# Mutating a minibinder against a Herbaspirillum response regulator

The target comes from a response regulator of an unclassified Herbaspirillum, a protein with a CheY-like receiver domain and a winged-helix DNA-binding domain.

Target sequence: MKPPIILMIESNGEAIELARFALWRSNFHCILQWYDDADAASERLLHRRRAGPDRQLPRLVLLDPAMMENNGLEFIRAMRSGRATRNIPIVVFADADYPPAMNDLLDAGANEYLQKPEAADDYMQTLLDCVERWGRGRAARQA

Starting minibinder, 90 residues: MRIEVELRLPLAPDDQELLASIPADIDDEDVAARLVRGLRQARADGRDLAQVSVQIRRPDGSGVFARIGPIEDEDELVEIYRLLVDLMRQ

Here is the predicted structure of the unmutated complex.
């Protein structure tokens, strides 16, 4: 059985390093996949050459809204309109000083909006709690 | 597709060890064998192999990572590596 994929759309290398370390220290069995290029992430999820039924989609998407035009609204809407992607949990994980966009992103279909803690230990714990809510072998949250 | 493949023990802030670092093309057939040789060398050196990790990165900054452990069978390392390669191709 394939491990679930946690996919991060994130350009900060230190943030990716903390995510790898947090998941490594946990007992959570998963693959971490990340993109630091929004177009590549969109192609992976929305516009990829269609793989057949063996295409492995993520169990959870962690989105840094700063990486996307319009705070990622169009990306979230596109995810929700696709048959294969409409039920994938999307958690927005924004820098603490990122301009407010929470209501618009939740209305567009994000499942949760979180602010990145500045301290590394808090960042890692917030990530692990998020992954526990959405990523461990539990079914995706139903609308 | 050019990739960098890393095998590491264990992932702690002040206790990381790189067992192998393999620049390759994603289609190179010998990378799994090179990872296994790195693992065998670590075992011969008496290292604790309770957990290892494999990471594949592209130059554009994207990548995949999996923790593996305990490794009782080299086939598990190869299977995880192949799964990560498949994801990089998607």

The binder's fourth strand pairs with a target strand through backbone hydrogen bonds to L32 and W34. On one side, the binder meets a target helix bearing R20, F21 and W24. On the other, its second helix lies against target K2, P3, I5 and I31.

Every verdict on binding here rests on a computed assessment of a modelled structure, with nothing measured. Each step mutates the working design, the best one so far.

## 1. L84Y

Binder L84, in the second helix, rests against target I31. What happens with tyrosine in its place?

Prediction: L84Y is predicted to destabilize the complex greatly and is dropped. Y84 still meets I31, but binder V64 loses target Q33 and binder F65 loses target L32. The larger ring probably disturbs the fit of the neighboring strand.

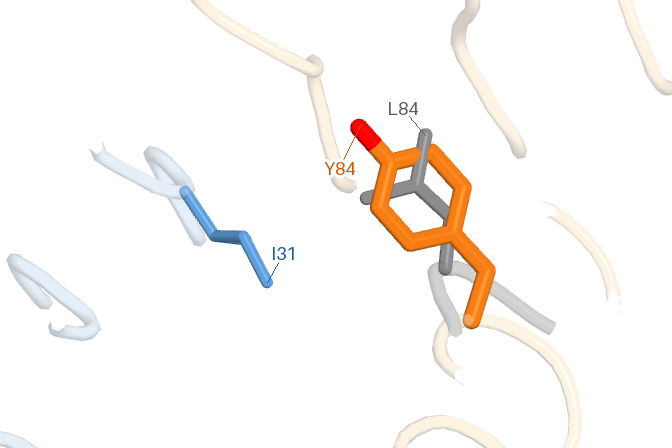
L84Y beside target I31, with the old side chain gray, the new one orange and the target's residue blue. Only one of the repeated predictions is pictured each time, with dashes for its possible hydrogen bonds; the text follows the consensus of the predictions, so the two can differ.

## 2. F65Y

Binder F65, on the pairing strand, sits among target R20, W24, L32 and W34. Does adding a hydroxyl matter?

Prediction: Predicted binding hardly moves, so F65 stays. Tyrosine loses W24 but keeps the other partners and the backbone bond to L32, which may be enough.

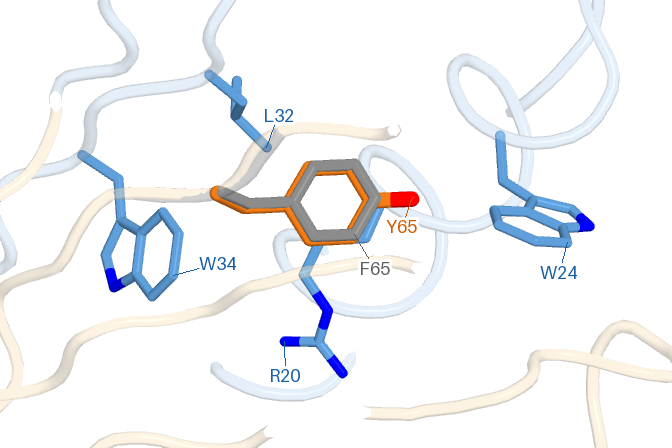
F65Y among target R20, W24, L32 and W34.

## 3. P13V

Binder P13 touches target F21 from a loop. How does valine compare?

Prediction: The designs are about level by the score, and proline remains. V13 reaches target F21 and M124, and binder Q16 meets target W24, so added contacts need not bring a gain.

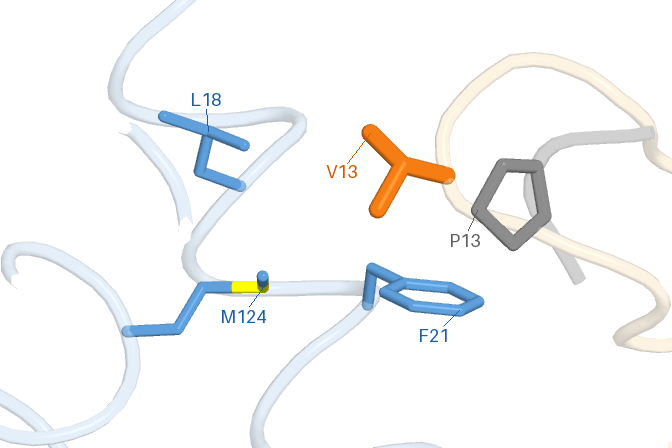
P13V near target L18, F21 and M124.

## 4. Q90W

The binder's last residue, Q90, hydrogen-bonds to the backbone of target Q56. What does tryptophan do here?

Prediction: The variant is a comparable predicted binder and is not kept. W90 trades the bond for contact with target R55, while binder D60 nears the like charge of target D37. A chain end may adapt easily to substitution.

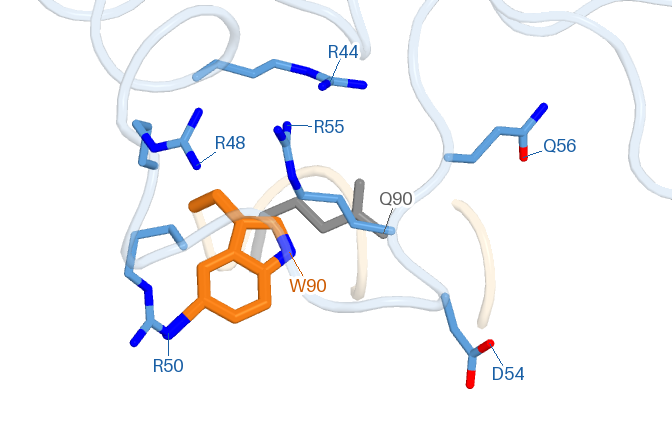
Q90W with target residues including R44, R55 and Q56.

## 5. P13K/L87M

Binder P13 touches target F21, while binder L87, in the second helix, meets target I5, I31 and Q56. What follows from lysine and methionine, respectively?

Prediction: The pair is predicted to diminish binding, and neither is retained. K13 only grazes target R25, and M87 exchanges Q56 for target Q33. Binder Q16 picks up F21, and binder Q90 loses its bond to Q56. Either mutation could be responsible.

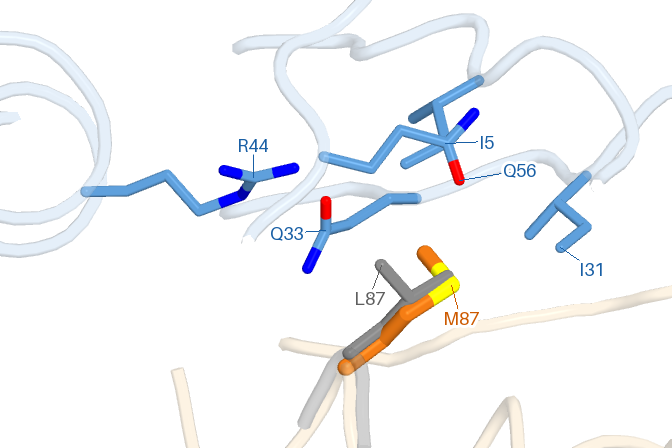
L87M with target I5, I31, Q33, R44 and Q56.

## 6. L87V

What if binder L87, in contact with target I5, I31 and Q56, becomes valine?

Prediction: This is a better predicted binder, and L87V enters the working design. Of those partners, V87 keeps only I5. The contacts do not explain the gain, though a shorter side chain may let the helix settle more comfortably.

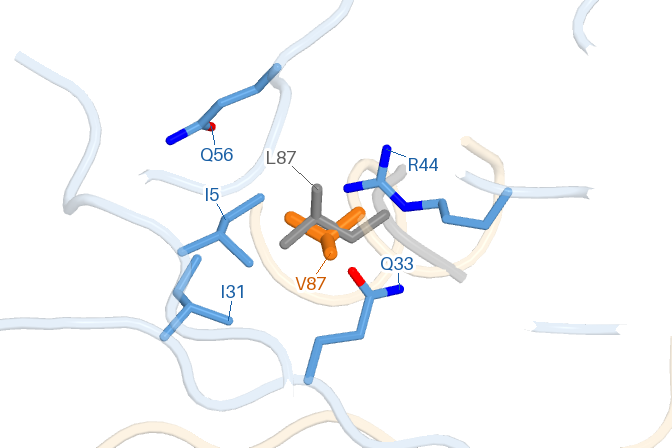
L87V with target I5, I31, Q33, R44 and Q56.

## 7. L83D

Binder L83 now just brushes target K2 and P3. How does a negatively charged aspartate fare?

Prediction: The complex is predicted to be about as stable, and leucine stays. D83 skims the same residues and target I31. The position probably has enough access to water to tolerate a charge.

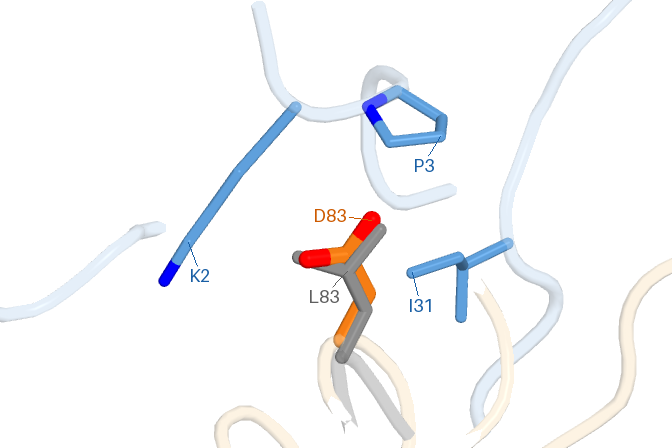
L83D near target K2, P3 and I31.

## 8. P13L

In the working design, binder P13 lies against target L18, F21 and M124. What difference does leucine make?

Prediction: Very little by the score, so P13 is retained. L13 contacts L18 and F21 but not M124. As with valine, another nonpolar side chain seems to serve this greasy patch about equally.

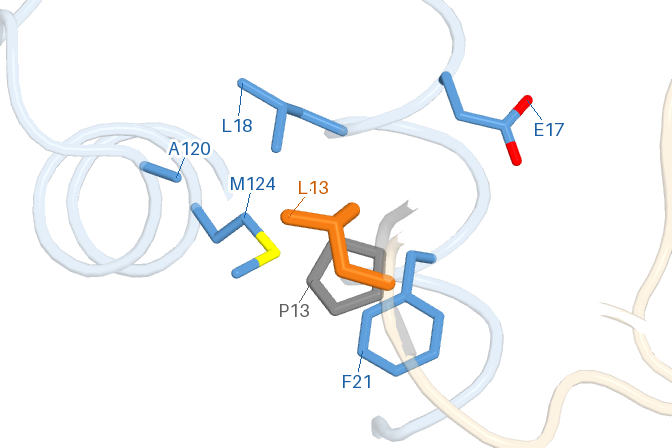
P13L with target residues including L18, F21 and M124.

## 9. F65Q

The ring of binder F65 contacts target R20, W24, L32 and W34. What if polar glutamine replaces it?

Prediction: F65Q is inferior by the score and is discarded. Q65 hydrogen-bonds to R20 and preserves the strand pairing, but gives up packing with W24 and L32. Binder R57 also loses W34. The new bonds apparently cannot repay the lost nonpolar contact.

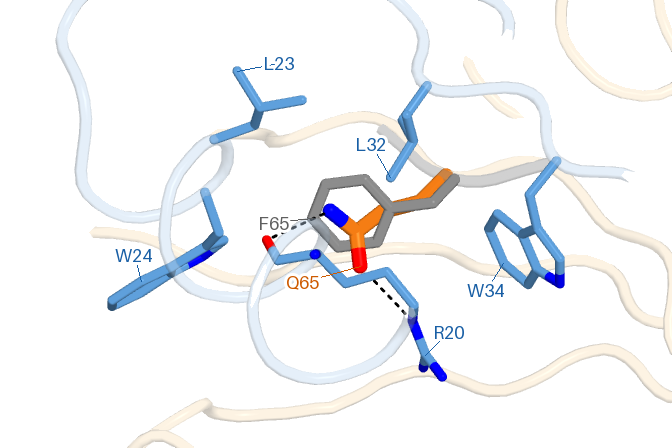
F65Q among target R20, L23, W24, L32 and W34.

## 10. G61R/S62R

On the pairing strand, binder G61 makes a backbone hydrogen bond to target W34, and binder S62 touches target Y35. What comes of arginine at both?

Prediction: Binding is predicted to diminish sharply, and the pair is dropped. R61 forms a salt bridge with target D36 but loses the bond to W34, while R62 meets target Y35 and A40. Binder Q55, F65 and R67 also shed contacts, suggesting that one or both long side chains shift the sheet.

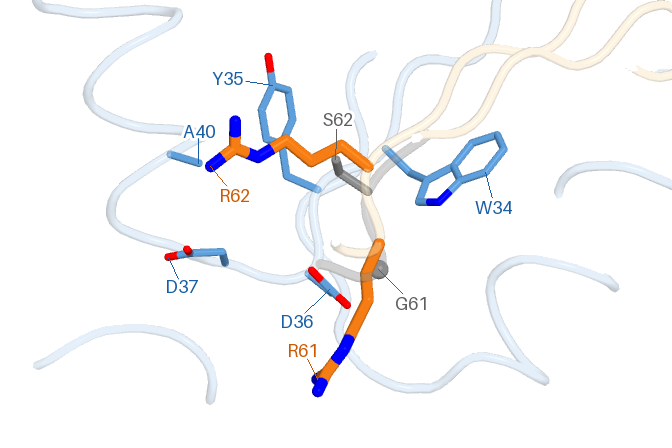
G61R/S62R with target W34, Y35, D36, D37 and A40.

## 11. Q16A

Binder Q16, in the second strand, has no lasting contact with the target. Does trimming it to alanine change anything?

Prediction: Q16A is predicted to stabilize the complex and joins L87V in the working design. A16 has no consistent target partner either, so the contacts leave this unexplained. An effect on the binder's own shape is possible.

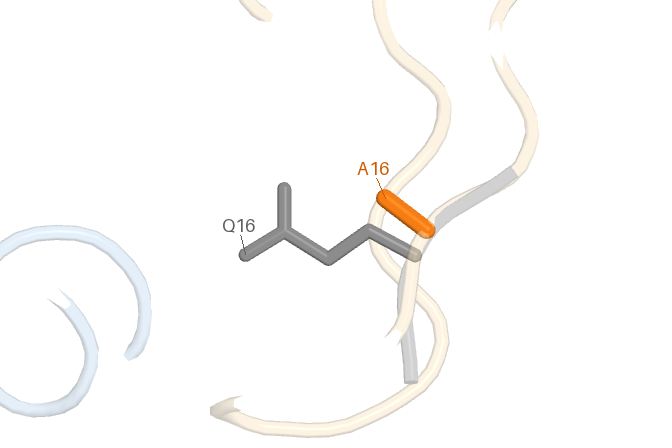
Q16A, with no target residue near enough to draw.

## 12. Q55E

Binder Q55, in the third strand, lies against target R20 and hydrogen-bonds to it. How does glutamate compare?

Prediction: Predicted binding is essentially unchanged, and Q55 stays. E55 makes a salt bridge with R20, but binder R57 now sits near that same positive charge. Attraction and repulsion may cancel.

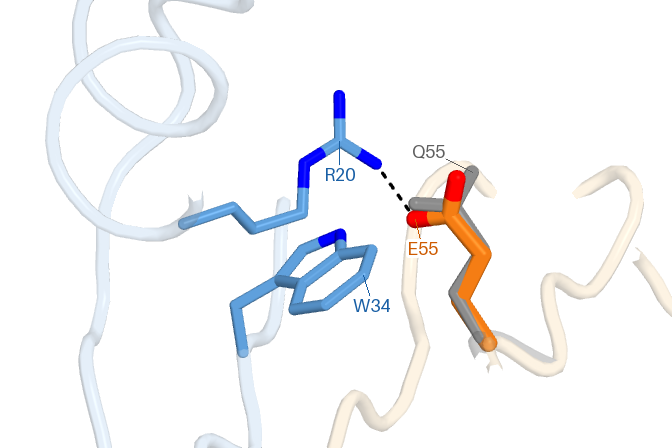
Q55E beside target R20 and W34.

## 13. R67S

Binder R67 leans on target W24 and hydrogen-bonds to the backbone of target S26. What happens with serine?

Prediction: The result is a poorer predicted binder, so arginine remains. S67 touches W24 without the bond to S26, and binder P10 and P13 lose target F21 and M124, respectively. Serine is probably too short to secure the loop after the target helix.

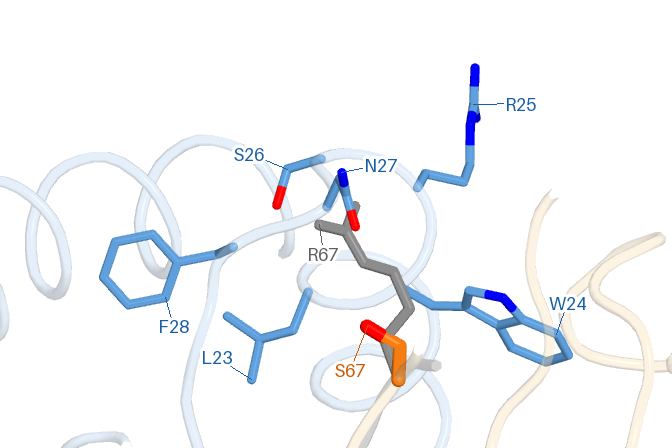
R67S with target L23 through F28.

## 14. F65Y

Binder F65 still contacts target R20, W24, L32 and W34. How does tyrosine fare with Q16A/L87V in place?

Prediction: Again it is roughly even by the score and is not adopted. Y65 bonds to the backbone of R20 but loses W24, while binder S53 gains W24 and binder L83 gains target I31. These exchanges seem to balance.

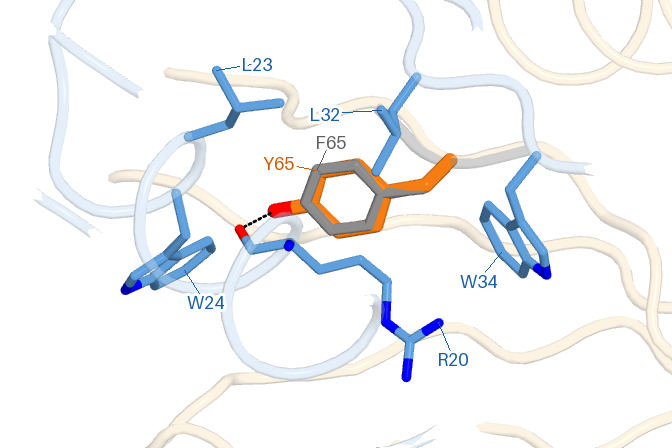
F65Y among target R20, L23, W24, L32 and W34.

## 15. S53G

Binder S53, in the third strand, makes only glancing contact with target W24. What does removing its side chain do?

Prediction: S53G is predicted to destabilize the complex and is set aside. G53 still grazes W24, but contacts shift elsewhere: binder P13, R57 and F65 each lose some packing, and binder R8 approaches the like charge of target R20. Glycine's flexibility may loosen the sheet.

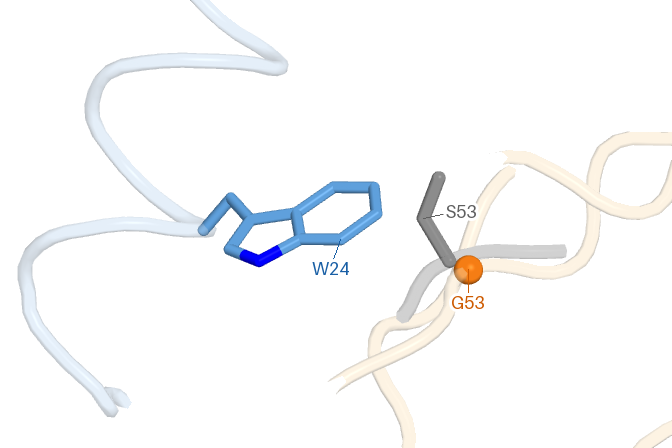
S53G beside target W24.

## 16. S62A/L84T

Binder S62 touches target Y35, and binder L84 touches target I31. What happens with alanine and threonine, respectively?

Prediction: The variant is far inferior by the score, and both mutations are dropped. A62 merely brushes target D36, T84 has no stable target contact, and binder R67 loses its bond to target S26. Lost packing at either position could contribute, but this step cannot separate them.

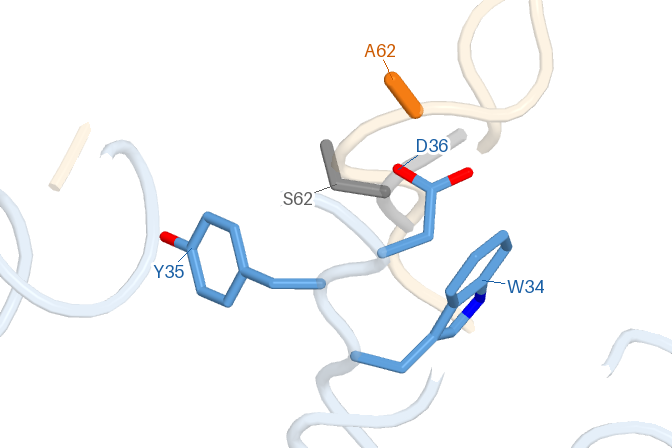
S62A near target W34, Y35 and D36.

## 17. G63I

Binder G63 pairs backbone to backbone with target W34. What does isoleucine, a common strand residue, do here?

Prediction: G63I gives a far poorer predicted binder, so glycine stays. The binder can no longer be placed reliably on the target, leaving no contacts to interpret. A branched side chain plausibly has no room beside target R20 and W34.

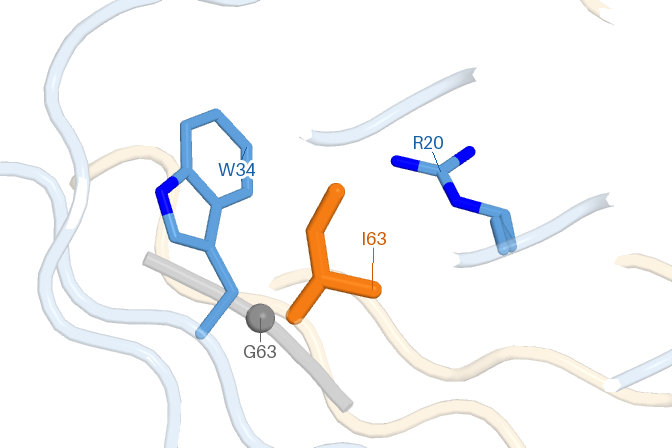
G63I with target R20 and W34.

## 18. L9K/F65W

Binder L9, in the first strand, has no regular target partner, whereas binder F65 meets target R20, W24, L32 and W34. What do lysine at 9 and tryptophan at 65 bring?

Prediction: Together they are predicted to boost binding, and both enter the working design. K9 lies against W24, while W65 keeps phenylalanine's partners and adds target L23. Binder S53 also meets W24, and binder R67 gains bonds to the backbone of target L23 and F28. Fuller coverage of the helix probably helps, though neither mutation can be credited alone.

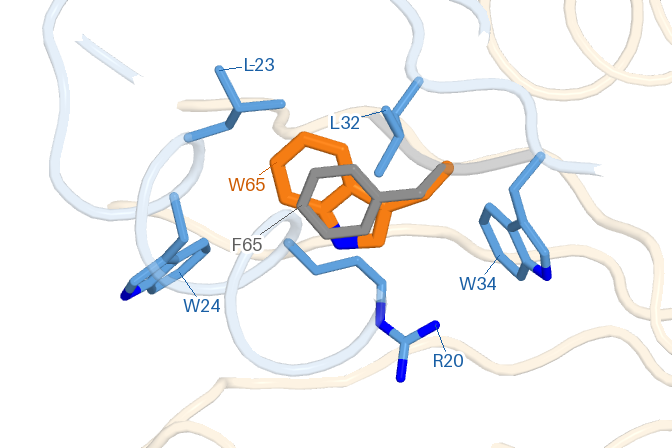
F65W among target R20, L23, W24, L32 and W34.

## 19. Q51R

Binder Q51 rests on target W24 from a loop. Does arginine alter the picture?

Prediction: Predicted stability stays about the same, and Q51 is kept. R51 retains W24 and bonds to the backbone of target W24, R25 and S26, while binder S53 loses W24. Such bonds may do little more than replace those with water.

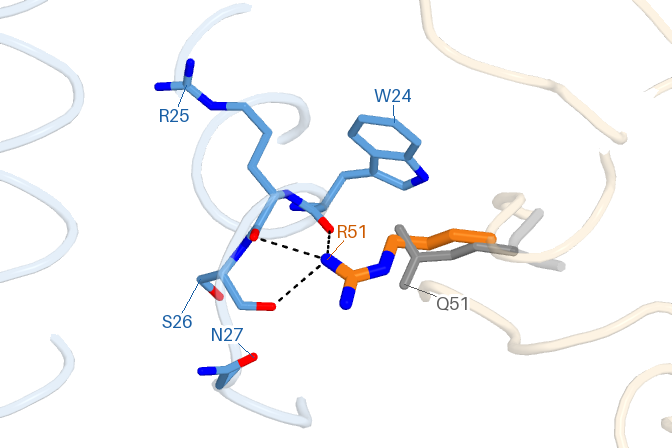
Q51R with target W24, R25, S26 and N27.

## What this target wants from a binder

The best design carries L9K/Q16A/F65W/L87V. It is a far better predicted binder than the start, with a confidently modelled interface.

Final sequence: MRIEVELRKPLAPDDAELLASIPADIDDEDVAARLVRGLRQARADGRDLAQVSVQIRRPDGSGVWARIGPIEDEDELVEIYRLLVDVMRQ

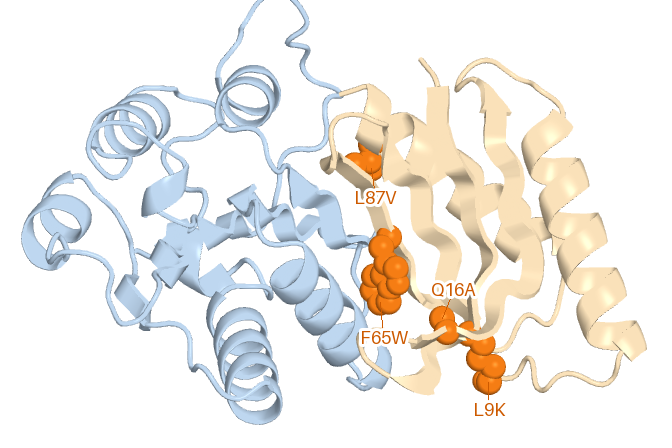
The final complex, with the target pale blue, the binder pale orange and side chains that differ from the start as orange spheres.

The predictions favor a binder strand paired with target L32 and W34, with glycine at binder position 63 and the small G61 and S62 left in place. At binder position 65 they favor an aromatic ring: phenylalanine and tyrosine are comparable, and tryptophan together with K9 does best. Nearby, binder R67 supplies a long hydrogen-bond donor for the target backbone around S26, and a nonpolar residue at binder position 13 covers target F21.

On the binder's second helix, the predictions favor leucine at 84 against target I31 and compact valine at 87 against target I5. They also favor alanine at binder position 16, for unclear reasons. Binder positions 51, 55, 83 and 90 tolerate the replacements tried.

The predictions argue against isoleucine at binder position 63, tyrosine at 84, glutamine at 65, serine at 67 and glycine at 53, as well as the pairs G61R/S62R, S62A/L84T and P13K/L87M. Overall, they favor preserving the fit of the strand and its flanking nonpolar contacts over simply adding hydrogen bonds or salt bridges.